# What a BrnT Toxin Asks of an Antibody: A Guided Set of Predictions

The target is a BrnT family toxin from Luteibacter, and the binder is an antibody Fv.

Target sequence: MTGPRFEWDDEKARKNLSKHGITFTSAAEVFKDAWVLEEPDDRDYSEHRHIAIGVANRQTLFVVFTPRGESIRLISARKAARHEFTRYWNNRLLHA

Starting design: VH: QVQLQQSGTELKKPGASVKISCKATGYTFKFYLMEWIKQRPGHGLEWIGEIFPAIERTNYNENFKGKATFTANTSSNTVYMQLSSLTSEDSAVYYCARVNSSGSLAYWGQGTLVTVSA VL: DIVMTQSQKFMSTSVGDRVSVTCKASQNSDYLVAWYQEKPGQSPKTLIYSNSKRHSGVPDRFTGSASGTDFTLTITNVQSEDLAEYFCQQYGSYPDTFGGGTKLEIK

Backbone model:
């Protein structure tokens, strides 16, 4: 099934690549992960910021995004921290 | 409770390799990261890297890439670290340590002394 | 890499005193800092994690705090068994890095 369309600010994407080594095109692949963990940011009502933890290109990533109608706006992407990594994999290994 | 039992002291010559084991008991082995830490006198503690046994995902400190290699055996609840092309700078005490849910190190092995001398 | 600096290599104190071991990070970031105790002839033991949370079984006379890039382990009512070397560690950004250690001596 084809997922949503993705959008982002090109300058933020370049800064994210420089800082974290992760392209937003690669980060978008997280949303194809059947085991992705998604959480809303309850404190960001103006943009409804969300967090996704999932696998893309053999890496477990932490992706910040905002839903925008039929699309997803990517805001940042990095490798998952230890607790995010173990949370994702424990859930997947226990329930797969 | 949680115990990490490391293999014994190693005496090696330059150019050799060594493989250190760390056997874990008291928890679900494959679901926790295990890390390796180097301690030399006067140099404090250095993070070598970590392994997630369930999928054998490794993450190495850049300074130890090519030096250290991690493997795990989930049937024996044991992680291993191999150090290659040993030099005197590899003489140290090496610890395995299990990462807890917070991301910090909670449980430490007893340490393995490696001495490299001609 | 983030450098963790413990500027005091040695501290001397007496039983019953209050001491503070400091650790400074080289950059501003959302740090996760832990503190370890290494007694002579023993492996390190975790005292504090997540800047200020005590590990199970650690006496409440050990407290951790953080302000910006400054991290502090405070020991109140120092006991003779607190003779040890104390290390800070940041583990919020790879690679993990440790402070150089502070040896606490008890008079």
């Amino acid at each position: 099934m084809t997922g949503p369309r993705f959008e982002w600010d090109d300058e933020k994407a370049r800064k994210n690549l420089s800082k974290h080594g992760i392209t937003f095109t690669s980060a978008a692949e997280v949303f194809k992960d059947a085991w992705v963990l998604e959480e809303p940011d309850d404190r960001d009502y103006s943009e409804h910021r969300h967090i996704a933890i999932g696998v893309a290109n053999r890496q477990t990533l932490f992706v910040v995004f905002t839903p925008r109608g039929e699309s997803i706006r990517l805001i940042s992407a990095r490798k998952a921290a230890r607790h995010e990594f173990t949370r994702y994999w424990n859930n997947r290994l226990l329930h797969a | 409770q949680v115990q990490l039992q490391q293999s014994g002291t190693e005496l090696k010559k330059p150019g050799a390799s060594v493989k250190i084991s760390c056997k874990a008991t008291g928890y679900t082995f494959k679901f926790y990261l295990m890390e390796w830490i180097k301690q030399r006198p006067g140099h404090g503690l250095e993070w070598i890297g970590e392994i997630f046994p369930a999928i054998e995902r490794t993450n190495y400190n850049e300074n130890f890439k090519g030096k250290a290699t991690f493997t795990a055996n989930t049937s024996s609840n044991t992680v291993y670290m191999q150090l290659s092309s040993l030099t005197s700078e590899d003489s140290a005490v090496y610890y395995c340590a299990r990462v807890n849910s917070s991301g910090s190190l909670a449980y430490w092995g007893q340490g393995t002394l490696v001495t490299v001398s001609a | 890499d983030i450098v963790m600096t413990q500027s005091q290599k040695f501290m001397s104190t007496s039983v019953g005193d209050r001491v503070s071991v400091t650790c400074k990070a080289s950059q501003n970031s959302d740090y996760l800092v832990a503190w370890y105790q290494e007694k002579p002839g023993q492996s390190p033991k975790t005292l504090i994690y997540s800047n200020s949370k005590r590990h199970s079984g650690v006496p409440d006379r050990f407290t951790g705090s953080a302000s910006g890039t400054d991290f502090t382990l405070t020991i109140t009512n120092v006991q003779s068994e607190d003779l040890a070397e104390y290390f800070c560690q940041q583990y919020g950004s790879y690679p993990d890095t440790f402070g150089g250690g502070t040896k606490l001596e008890i008079k």

The structures are modelled, and each effect on binding is a computed judgement, drawn from how a structure prediction model rated the interface, not a laboratory measurement. Numbering runs sequentially along each chain; H: marks the binder's heavy chain and L: its light chain.

## H:E35Y, H:E50G and H:V99N

The starting design is the first parent. H:Glu35 in CDR-H1 and H:Glu50 in CDR-H2 both form salt bridges with target Arg82, while H:Val99 in CDR-H3 packs against the same arginine. What happens when all three are replaced, by tyrosine, glycine and asparagine?

Prediction: the variant is expected to hurt binding badly, so the parent stands. The model no longer places the binder with confidence, leaving no new contacts to read. A likely reason is that two negative charges facing a positive arginine disappear together, though the trial cannot divide the blame among the three substitutions.

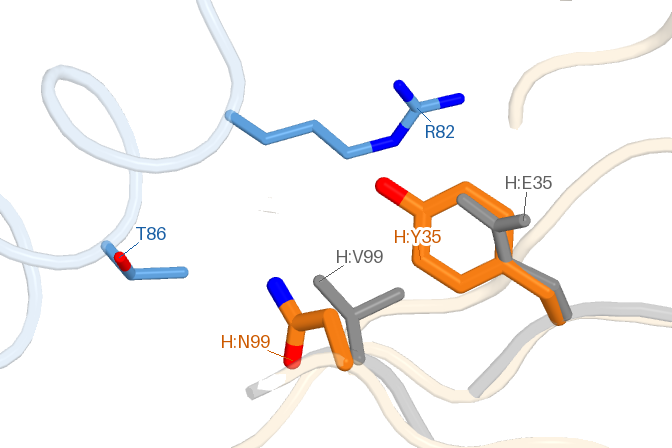
H:V99N and H:E35Y laid onto the parent's pose near target Arg82 and Thr86, with old side chains gray, new ones orange and target residues blue. Each close-up shows one of several predicted models, with close polar atoms joined by dashes; the text counts only contacts that most of the models share.

## H:A54G

H:Ala54 sits in CDR-H2, where its small methyl group packs on target Leu93. Does trimming it to glycine matter?

Prediction: this substitution is expected to help, and the variant becomes the parent. Glycine makes only a marginal contact with Leu93, so the gain does not come from added packing here. Perhaps the smaller residue lets the loop sit more comfortably, but the contacts do not show this directly.

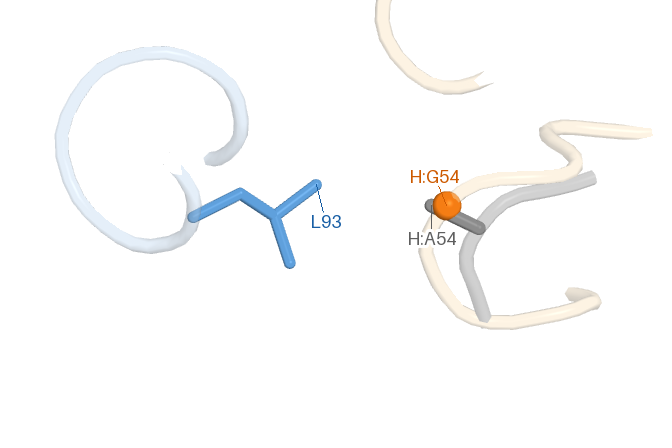
H:A54G beside target Leu93.

## H:L33V

In CDR-H1, H:Leu33 packs on target Arg82 and Thr86. Valine is also greasy, but shorter. Is it an even trade?

Prediction: the swap is expected to hurt, and the parent keeps H:Leu33. Valine still packs on Arg82 but loses Thr86. Elsewhere, the backbone of H:Gly103 gains a hydrogen bond to Arg82 while that of L:Tyr91 loses one. The shorter side chain probably fills this spot less well.

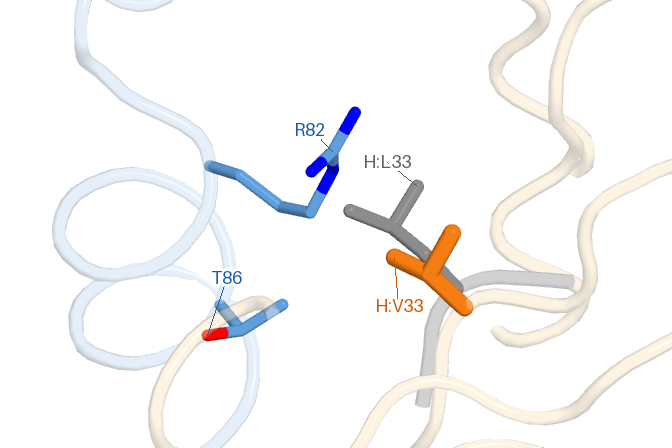
H:L33V near target Arg82 and Thr86.

## H:F31L

H:Phe31, also in CDR-H1, lies against target Asn90 and Leu93. What if the aromatic ring gives way to a branched aliphatic chain?

Prediction: leucine is expected to help, and H:Leu31 joins H:Gly54 in the parent. It packs on Asn90, Leu93 and also Leu94, while H:Phe52 gives up a contact with target Thr86. A plausible reading is that a compact, greasy side chain suits the neighboring leucines.

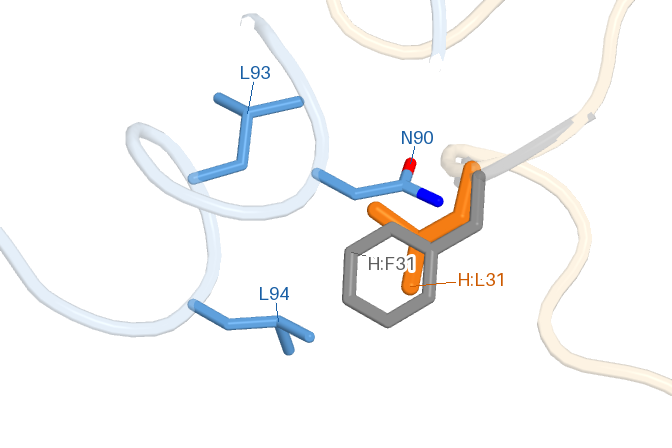
H:F31L against target Asn90, Leu93 and Leu94.

## H:I55V, H:R57E and L:L32F

Two of these positions are in CDR-H2: H:Ile55 packs on target Trp89, and H:Arg57 on target Phe85. The third, L:Leu32 in CDR-L1, has no lasting contact with the target. Can the interface absorb all three changes?

Prediction: the combination is expected to hurt badly, and none of it is kept. Yet H:Val55 still packs on Trp89, and H:Glu57 gains packing on target Gln59 and Thr60 plus hydrogen bonds to Thr60, keeping Phe85. H:Leu31 loses Asn90 and Leu94, which may contribute, but the contacts do not fully explain so large a drop.

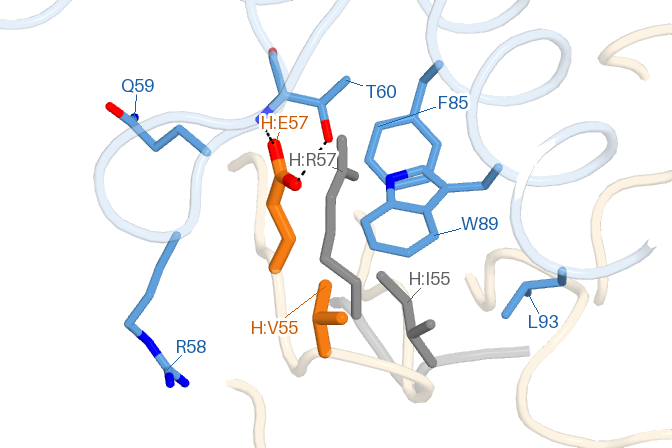
H:R57E and H:I55V near target Arg58, Gln59, Thr60, Phe85, Trp89 and Leu93.

## H:L31N, H:L33T and H:S101I

The parent's H:Leu31 packs on target Asn90, Leu93 and Leu94, and H:Leu33 on target Arg82. H:Ser101, in CDR-H3, just grazes target His83. What follows when the two leucines turn polar and the serine turns greasy?

Prediction: binding is expected to suffer badly, and the parent is unchanged. No reliable placement emerges, so there are no new contacts to compare. Putting polar groups where greasy ones met the target is a likely cause, although H:S101I could share in the damage.

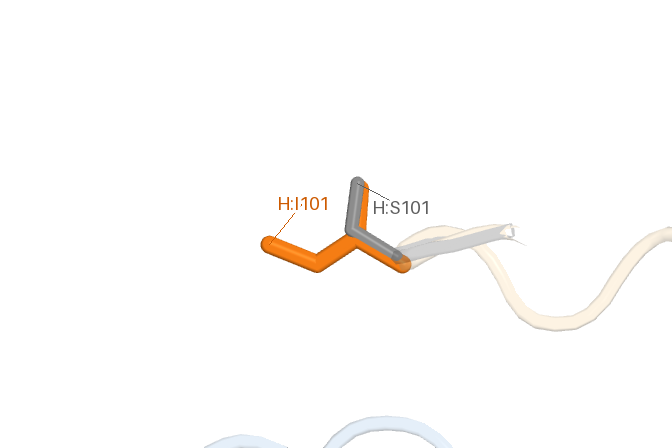
H:S101I laid onto the parent's pose, with no target residue close enough to be drawn.

## H:F52D, H:I55T and H:V99A

H:Phe52 in CDR-H2 packs on target Phe85, Trp89 and Leu93. Its neighbor H:Ile55 covers Trp89, and H:Val99 in CDR-H3 lies on Arg82. How does the interface fare with aspartate, threonine and alanine instead?

Prediction: this variant is expected to hurt badly, and the parent stays. The modelled pose becomes unreliable. A charged aspartate in place of a phenylalanine is poorly matched to a greasy, aromatic patch, which probably matters, but the three effects cannot be separated.

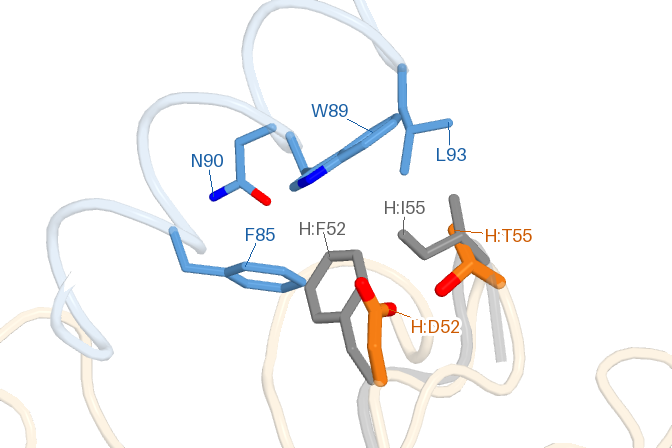
H:F52D and H:I55T laid onto the parent's pose near target Phe85, Trp89, Asn90 and Leu93.

## H:R57E

Here one substitution from an earlier trio returns alone. H:Arg57 in CDR-H2 packs on target Phe85. What does reversing its charge do?

Prediction: little change is expected, and the parent keeps arginine. H:Glu57 still packs on Phe85, and H:Phe52 picks up target Thr86. The charge at this position seems to matter little, perhaps because the contact rests on packing. It also suggests that the earlier trio's harm needed H:I55V, L:L32F or the combination.

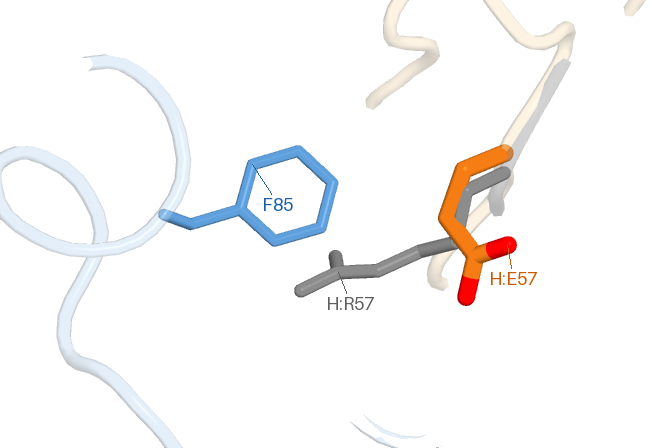
H:R57E beside target Phe85.

## H:S102A

H:Ser102 in CDR-H3 makes only a glancing contact with target His83. Is its hydroxyl group worth keeping?

Prediction: the variant is expected to perform about as well as the parent, which is retained. Alanine has no lasting contact with the target. Since serine had so little to lose, the flat result is unsurprising.

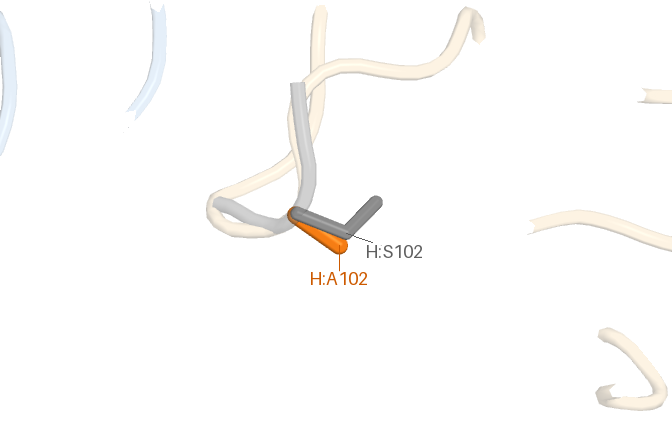
H:S102A, with no target residue close enough to be drawn.

## H:G54N

The parent carries H:Gly54 in CDR-H2, just brushing target Leu93. Could a larger, polar asparagine make more of this spot?

Prediction: asparagine is expected to hurt badly, so glycine remains. The model finds no dependable pose. Both the extra bulk and the polar group are probable liabilities beside a leucine, and this single change leaves no other substitution to blame.

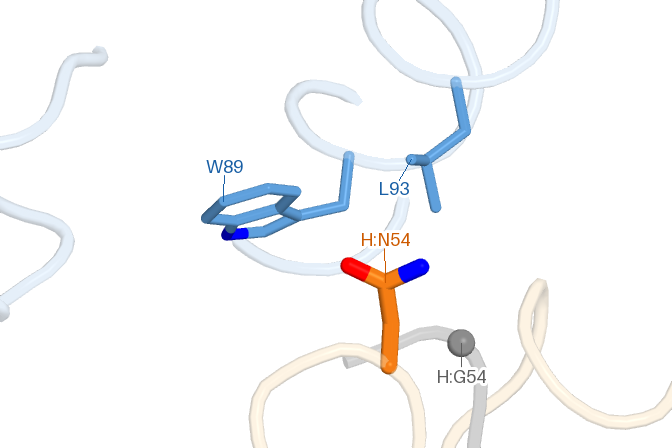
H:G54N near target Trp89 and Leu93.

## H:I55F

H:Ile55 in CDR-H2 packs on target Trp89. Would an aromatic phenylalanine pair better with that tryptophan?

Prediction: the substitution is expected to hurt badly, and the parent holds on to isoleucine. The binder's placement is no longer trustworthy, so the new contacts are unknown. Phenylalanine is just as greasy, which points to its size or shape as the likelier problem.

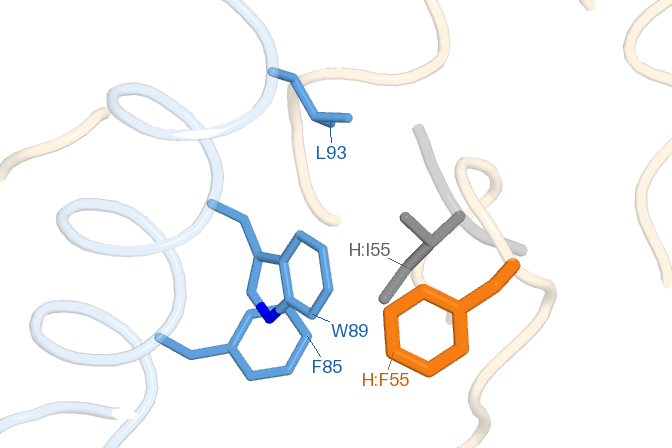
H:I55F near target Phe85, Trp89 and Leu93.

## H:E50W

H:Glu50 in CDR-H2 holds a salt bridge with target Arg82. Can a large aromatic side chain make up for the lost charge?

Prediction: the change is expected to hurt, and glutamate stays in the parent. H:Trp50 packs on target Phe85, H:Leu33 also reaches Phe85, and H:Arg57 hydrogen-bonds to the backbone of target Arg58. Against that, L:Tyr91 and L:Tyr94 lose contacts with Arg82, and H:Leu31 loses Asn90. An uncharged tryptophan cannot replace the salt bridge, which probably outweighs the new packing.

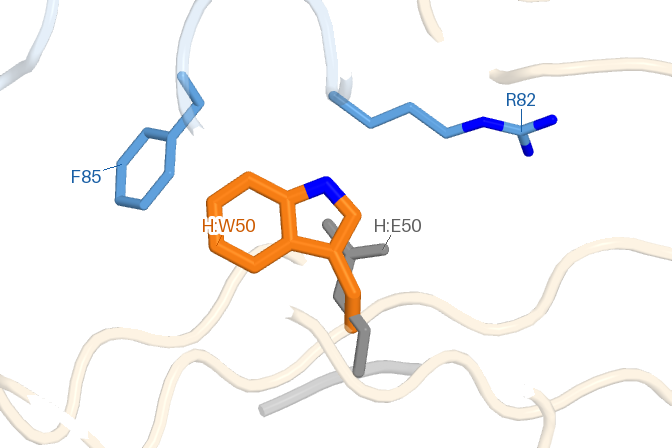
H:E50W near target Arg82 and Phe85.

## H:L33F

H:Leu33 in CDR-H1 packs on target Arg82, and shortening it to valine has already been tried. What about going larger, to phenylalanine?

Prediction: this is expected to help, and H:Phe33 joins H:Leu31 and H:Gly54 in the parent. The ring packs on Arg82 and adds target Phe85, while H:Phe52 gains Thr86. The backbone hydrogen bond from L:Tyr91 to Arg82 is lost. Greater greasy reach probably explains the gain, in line with the valine result.

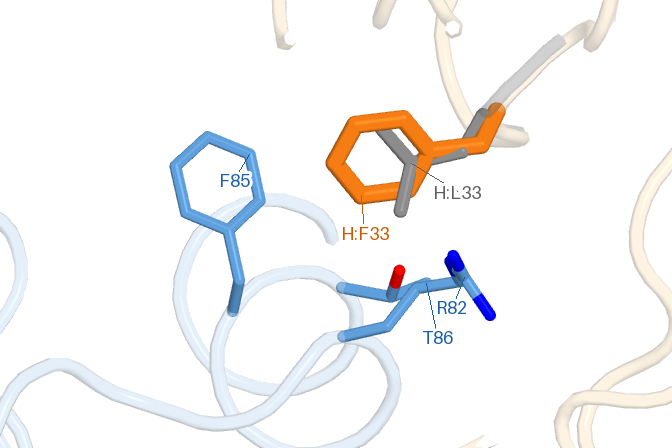
H:L33F near target Arg82, Phe85 and Thr86.

## H:E56G, H:R57E and H:L105I

H:Glu56 in CDR-H2 and H:Leu105 in CDR-H3 have no lasting contact with the target; H:Arg57 packs on target Phe85. Can edits mostly away from the contact surface shift the result?

Prediction: the trio is expected to help, and all three substitutions enter the parent. H:Glu57 keeps Phe85, while H:Gly56 and H:Ile105 still do not touch the target. The backbone of H:Gly103 gains a hydrogen bond to Arg82, and L:Tyr94 loses one. These contacts do not clearly explain the gain. H:R57E alone made little difference in an earlier parent, so the credit stays shared.

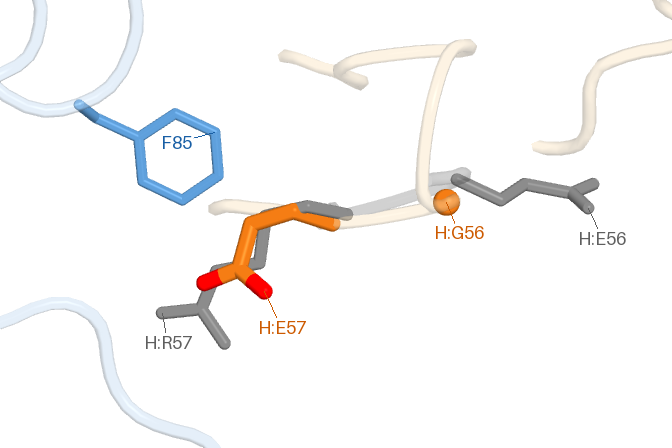
H:R57E and H:E56G near target Phe85.

## H:V99Y

H:Val99 in CDR-H3 now has only a slight contact with target Arg82. Does a tyrosine, with its ring and hydroxyl group, improve on it?

Prediction: no real change is expected, and valine stays. H:Tyr99 packs on Arg82 and hydrogen-bonds to it, but the backbone hydrogen bond from H:Gly103 to the same residue disappears. The gain and loss may roughly cancel.

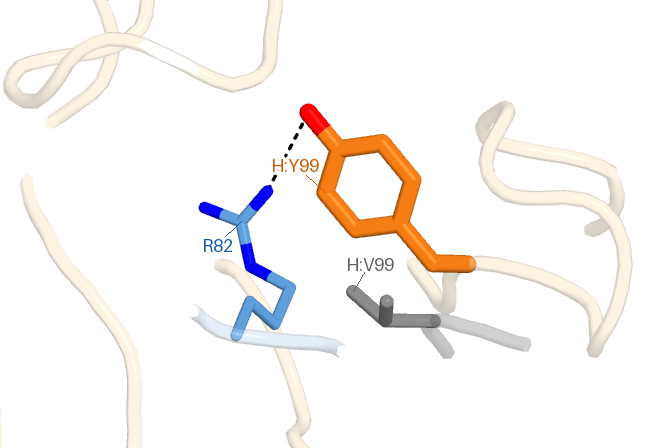
H:V99Y beside target Arg82.

## The design that emerges

The overall best is the parent carrying H:F31L, H:L33F, H:A54G, H:E56G, H:R57E and H:L105I. Its predicted binding is far better than that of the starting design, and its modelled interface is confident.

Final design: VH: QVQLQQSGTELKKPGASVKISCKATGYTFKLYFMEWIKQRPGHGLEWIGEIFPGIGETNYNENFKGKATFTANTSSNTVYMQLSSLTSEDSAVYYCARVNSSGSIAYWGQGTLVTVSA VL: DIVMTQSQKFMSTSVGDRVSVTCKASQNSDYLVAWYQEKPGQSPKTLIYSNSKRHSGVPDRFTGSASGTDFTLTITNVQSEDLAEYFCQQYGSYPDTFGGGTKLEIK

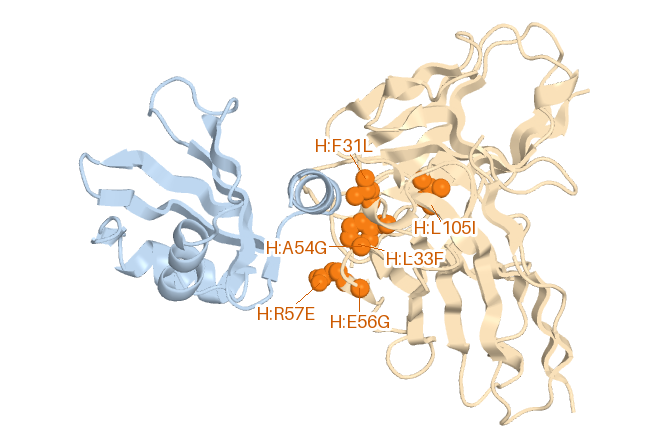
The whole final complex, with the target pale blue, the binder pale orange and the side chains that differ from the start as orange spheres.

## What this target wants from a binder

The predictions favor two kinds of chemistry side by side. Target Arg82 wants negative charge: H:Glu35, H:Glu50 and L:Asp96 all form salt bridges with it in the final model. Losing H:Glu50 alone is expected to hurt; H:Glu35 was changed only alongside others, and L:Asp96 never was.

The helix surface around target Phe85, Trp89, Leu93 and Leu94 wants greasy side chains of the right size. Leucine is favored over phenylalanine at H:31, and phenylalanine over leucine or valine at H:33. Isoleucine suits H:55, where phenylalanine is expected to hurt badly. H:Phe52 appears valuable, but was tested only in a group. Glycine is best of the three residues tried at H:54.

Avoid removing the acids that face Arg82, enlarging H:54, or placing polar groups in the greasy patch, though much of that last warning rests on combined edits. H:57 and H:102 look tolerant, as does H:99 toward tyrosine, so they offer less leverage.